Q: The target is the DNA repair protein RadC, from Bacteroidota. Its sequence is: MKPREKFVSCGPESLSDQELLAILIGSGTAGLSAHQIAAGLLDYTSGSLARIAAMSPGELCSVKGIGQATAIEIGACFEIARRAARETNESPVIRTAQDVFTALEPEMRHLDHEEFWVLHLAPSGKILMRQRVSQGGFSAAAIDQRMIFRRAYALGSEAIILCHNHPSGSLSVSPQDIRATQEIHSACRLLGFRLADHVIFVPGGYISLAERGLL

The starting minibinder is: MSFREFIERVAKRLAKRFSEKFGGDEEELLDLFTEEFSSLPDDGEVTDDTFDDFIDIALRMEEKFSEAAKR

A: All structures and binding effects here are computed rather than measured, so however plausible, they remain predictions.

Q: What does R9→K/L14→G/D48→A/F51→L do to the binder? In helix 1, R9 hydrogen-bonds to the backbone of the target's Y153 and A154, and L14 touches its L191. In helix 3, D48 forms a salt bridge with target R150, while F51 lies against R146, F149, R150 and Y153.

A: Predicted affinity decreases sharply, and no reliable bound arrangement emerges. Removing a charge pair, shrinking nonpolar side chains and putting glycine in a helix could all contribute, but their effects can't be separated.

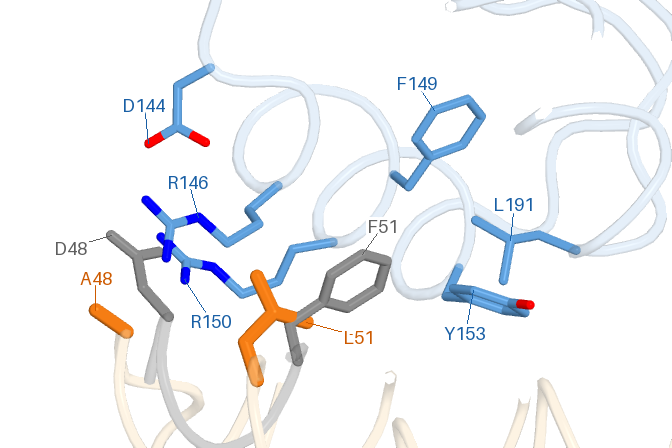
F51→L and D48→A near target R146, F149, R150 and Y153, overlaid on the earlier pose, with old side chains gray, new ones orange and target residues blue. Dashes in these pictures mark polar contacts in a single prediction; the description keeps to bonds found in a majority of the models.

Q: What about R9→Q/V10→F/L14→M/R17→I, all in helix 1? Besides the contacts of R9 and L14, V10 touches the target's Y153, and R17 lies along its R189, L190 and G192, hydrogen-bonding to the R189 backbone.

A: This variant is a far poorer predicted binder, with no trustworthy pose. Isoleucine can't make arginine's side-chain hydrogen bond, and phenylalanine needs more room than valine, though no single swap can be blamed.

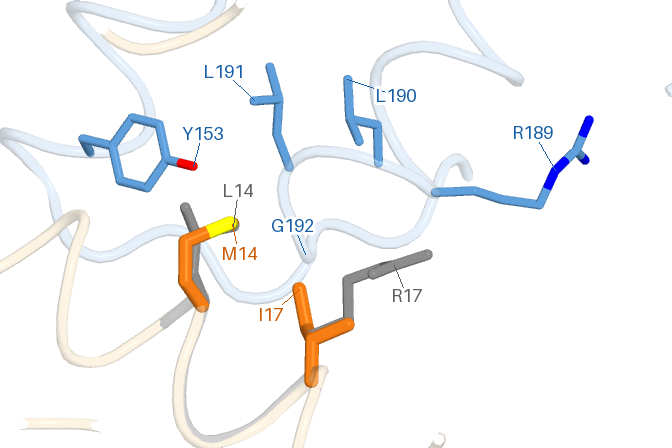
R17→I and L14→M near target R189, L190, L191 and G192, overlaid on the earlier pose.

Q: Binder E62, in helix 3, only grazes the target's L190. How does E62→N fare?

A: Predicted affinity is lower. The shorter, neutral asparagine rests more fully against L190, so the contacts don't explain the decline.

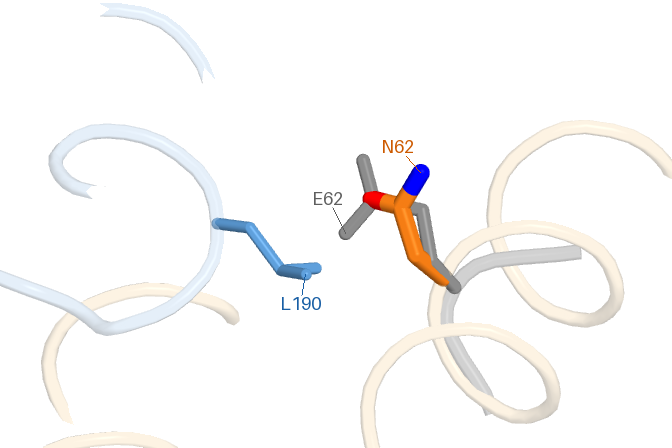
E62→N beside target L190.

Q: And V10→M alone, where the valine meets the target's Y153?

A: Predicted affinity decreases steeply, and the binder has no convincing placement. Methionine is also nonpolar, so its extra length may be the difficulty.

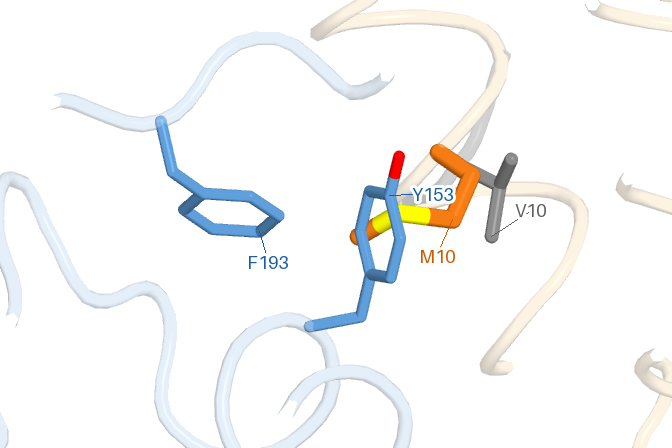
V10→M near target Y153 and F193, overlaid on the earlier pose.

Q: Does V10→Y, setting an aromatic ring beside that same target tyrosine, behave differently?

A: It too is a much poorer predicted binder, without a dependable pose. Aromatic rings can stack, but this one probably has no room to do so.

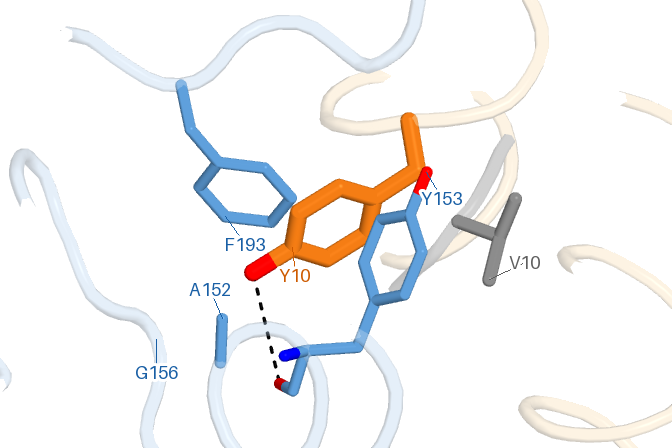
V10→Y with target A152, Y153, G156 and F193.

Q: V10→L adds just one carbon to the side chain facing target Y153. What happens?

A: Again predicted affinity is far lower and the pose uncertain. Even modest growth seems to crowd this spot in the starting arrangement.

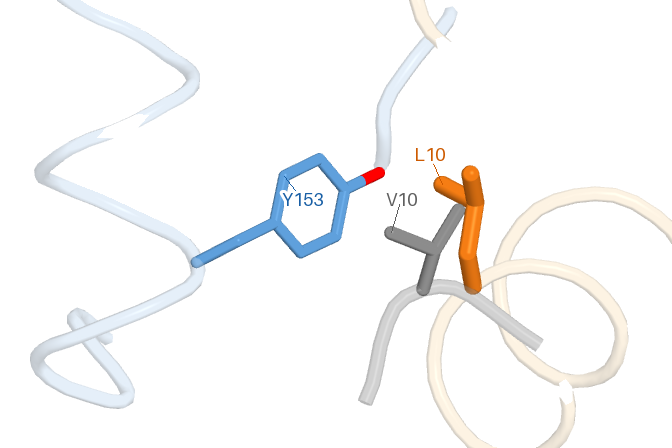
V10→L beside target Y153.

Q: F51→Y adds a hydroxyl to the binder ring that touches the target's R146, F149, R150 and Y153. What follows?

A: Predicted affinity decreases. The tyrosine keeps R150 and Y153 but leaves R146 and F149. Its polar tip may be awkward to fit against the nonpolar parts of these side chains.

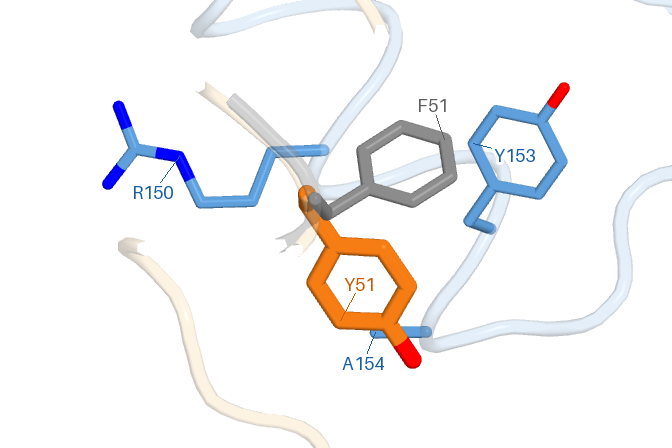
F51→Y with target R150, Y153 and A154, the old binder overlaid on the new pose.

Q: What of R13→H in helix 1? The arginine lies against the target's Y153, G192 and F193, and hydrogen-bonds to the backbone of S157 and G192.

A: The result is a far poorer predicted binder that can't be placed with confidence. Histidine is shorter and mostly uncharged, so it likely can't reach the backbone groups that arginine holds in this pose.

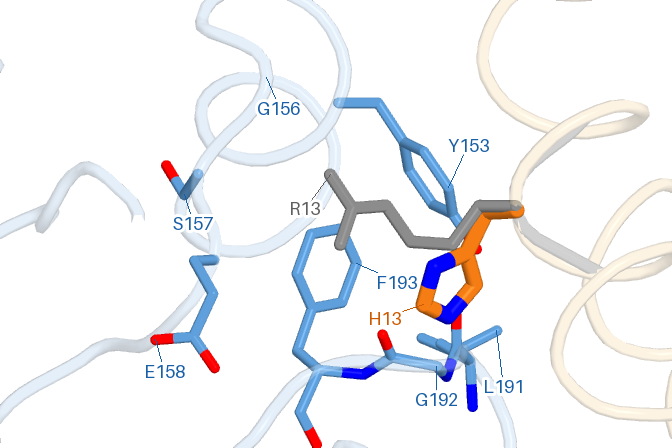
R13→H near target Y153, S157, G192 and F193, overlaid on the earlier pose.

Q: How about V10→A, which trims the side chain touching target Y153?

A: Predicted affinity is about the same, so the starting sequence remains the working design. Alanine still touches Y153. Binder F54 gains target L191, while D48 loses its salt bridge and F51 loses Y153. These changes may offset each other, and position 10 appears to tolerate shrinking better than growing.

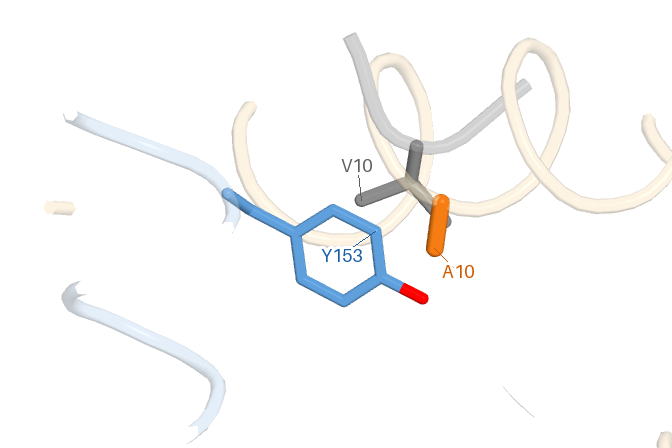
V10→A beside target Y153.

Q: Binder D48 touches the target's R146 and pairs with R150, but also sits near the like-charged D144. What does D48→E do?

A: Predicted affinity decreases greatly, leaving no credible pose. The charge is unchanged, so geometry is the likely cause: a longer side chain could misalign the salt bridge or bring the acid closer to D144.

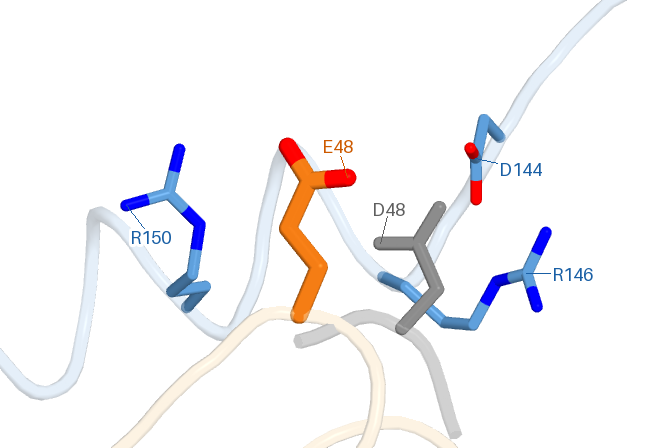
D48→E with target D144, R146 and R150.

Q: And F51→V, replacing the ring that spans the target's R146, F149, R150 and Y153?

A: Predicted affinity is much lower, with no settled placement. Valine is probably too short to cover that surface, and its branching close to the backbone is less suited to a helix.

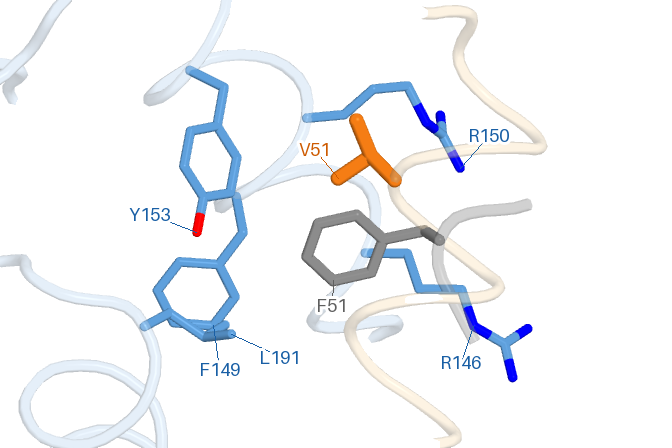
F51→V with target R146, F149, R150, Y153 and L191.

Q: In helix 1, binder F6 rests on the target's R150 and Y153. What comes of F6→M?

A: Predicted affinity increases, and this becomes the working design. The binder shifts, with M6 touching target Y153, L191 and F193. Binder V10 moves from Y153 to L190, L14 also meets L190, and R13 hydrogen-bonds to its backbone, while M1 and R9 let go of A154. Flexible methionine may let helix 1 settle onto the target's leucines in a way the rigid ring does not.

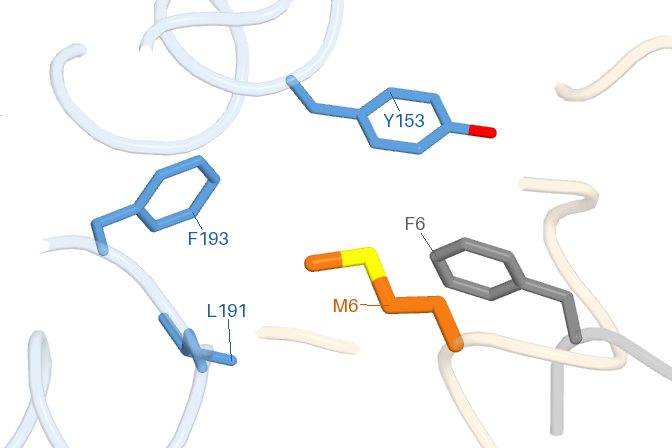
F6→M with target Y153, L191 and F193, the old binder overlaid on the new pose.

Q: In the shifted pose, L59 of helix 3 touches the target's Q145 and A187. What does L59→F give?

A: A better predicted binder, so the swap joins M6 in the working design. The ring keeps both contacts and adds target F149, L190 and L191, apparently filling a nonpolar hollow that leucine only partly occupies. Binder R9 gains target G192 and R13 gains R189, although R13 loses its hydrogen bond to L190 and E62 leaves S186.

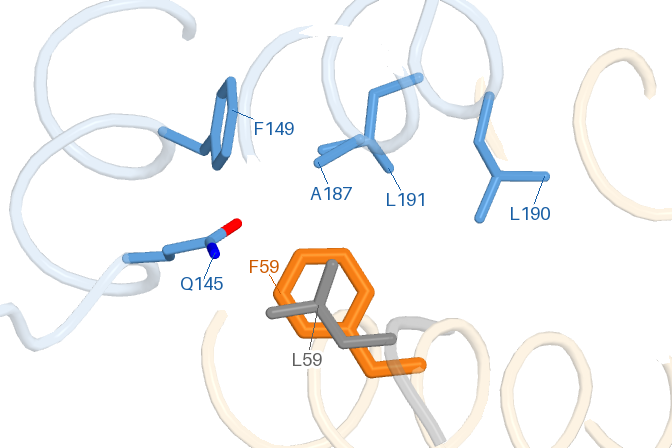
F59 in place of L59, with target Q145, F149, A187, L190 and L191.

Q: Binder L14 now leans on the target's L190. What about L14→V?

A: Predicted affinity hardly changes, and the working design keeps leucine. Valine only brushes L190, while binder E62 comes into contact with it. That may compensate, or the L14 contact may simply contribute little.

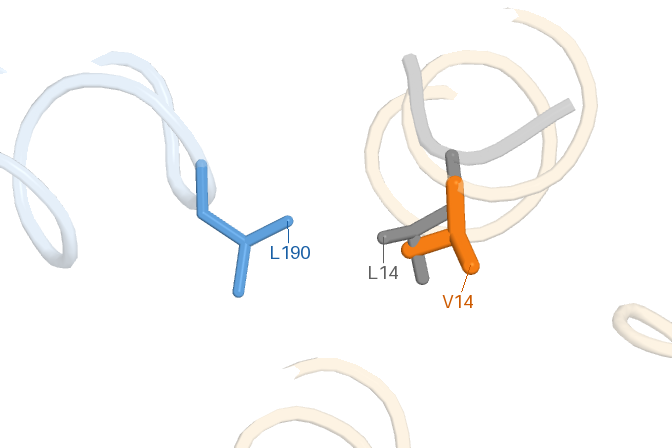
L14→V beside target L190.

Q: F51 now touches the target's F149, R150 and Y153. How does F51→W compare?

A: It is a poorer predicted binder. Tryptophan keeps R150 and Y153 but loses F149, and the pose moves. Helix 3 gains contacts through D52, F54 and I55, whereas in helix 1, M6 loses target F193, R9 loses G192 and V10 loses L190. The bulky ring seems to lever helix 1 out of place.

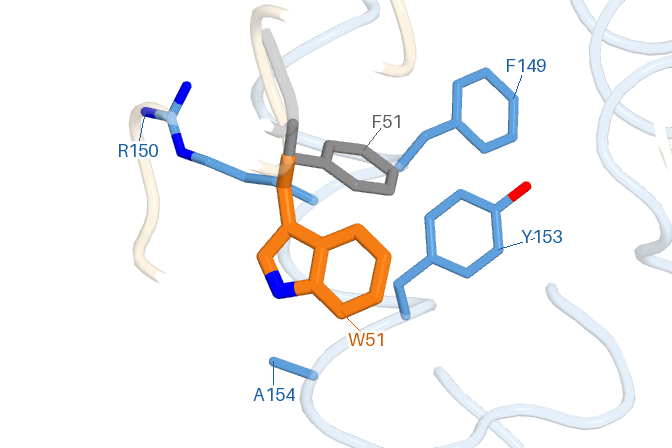
F51→W with target F149, R150, Y153 and A154.

Q: What happens with R13→Y/F51→M/D52→N/A68→L? Binder R13 now lies on the target's R189 and L190, and F51 on F149, R150 and Y153. D52 touches R146 and forms a salt bridge with R150, while A68, in helix 3, has no lasting target contact.

A: Predicted affinity is higher, and all four swaps enter the working design. Y13 keeps R189 and L190, M51 keeps R150 and Y153, and N52 touches both R146 and R150, hydrogen-bonding to the latter. L68 has no lasting contact either.

Elsewhere, binder D48 pairs with target R150 again, M1 meets Y153, and R9 hydrogen-bonds to the G192 backbone. M6 loses F193, and F54 and I55 lose L191. Tyrosine may help by removing a positive charge beside R189, and methionine by adapting its shape, but no swap can be credited individually.

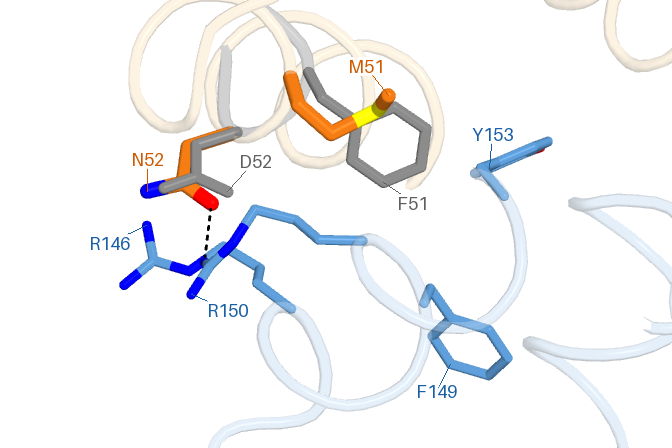
F51→M and D52→N with target R146, F149, R150 and Y153.

Q: And Y13→E, putting an acid where the ring covers the target's R189 and L190?

A: Predicted affinity decreases. Glutamate scarcely reaches either residue and makes no salt bridge with R189, although binder E62 gains a hydrogen bond to target S186. Covering this surface seems to matter more than offering an opposite charge.

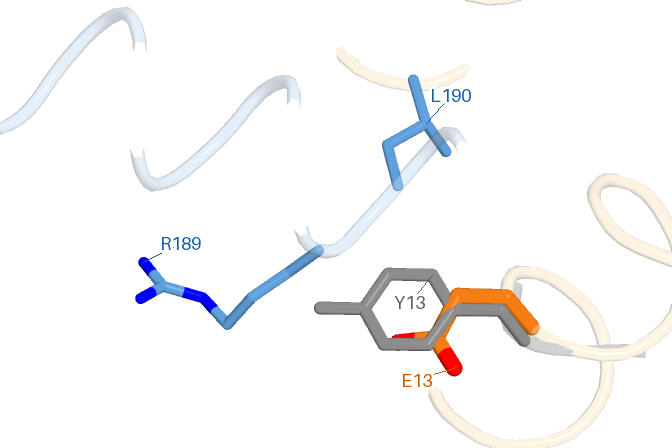
Y13→E with target R189 and L190.

Q: Which design comes out best overall?

A: The one carrying F6→M/R13→Y/F51→M/D52→N/L59→F/A68→L. It is a far better predicted binder than the start, with a confidently modelled interface.

Its sequence is: MSFREMIERVAKYLAKRFSEKFGGDEEELLDLFTEEFSSLPDDGEVTDDTMNDFIDIAFRMEEKFSELAKR

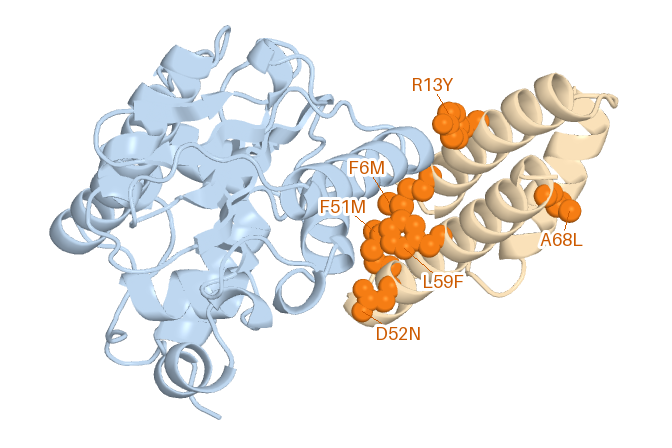
The final complex, with the target pale blue, the binder pale orange and side chains that differ from the start as orange spheres.

Q: What does this target want from a binder?

A: The predictions favor nonpolar cover for the target's F149, Y153, L190 and L191. The clearest individual gains come from a flexible methionine at binder position 6 and a phenylalanine at 59, which reaches into the hollow around F149, A187 and the leucines. Position 10 suits a small side chain, and 13 does better with tyrosine than glutamate against target R189 and L190. Position 51 accommodates phenylalanine or, alongside other swaps, methionine.

They also favor polar partners for the target's arginines: binder D48 and N52 at R150, and D56 at R146. Binder R9 adds a hydrogen bond to the target backbone at G192.

The swaps to avoid are valine, tyrosine or tryptophan at 51 and glutamate at 13. Larger side chains at 10, histidine at 13, glutamate at 48 and asparagine at 62 also lower predicted affinity, though that evidence comes from the starting design, before the pose shifts.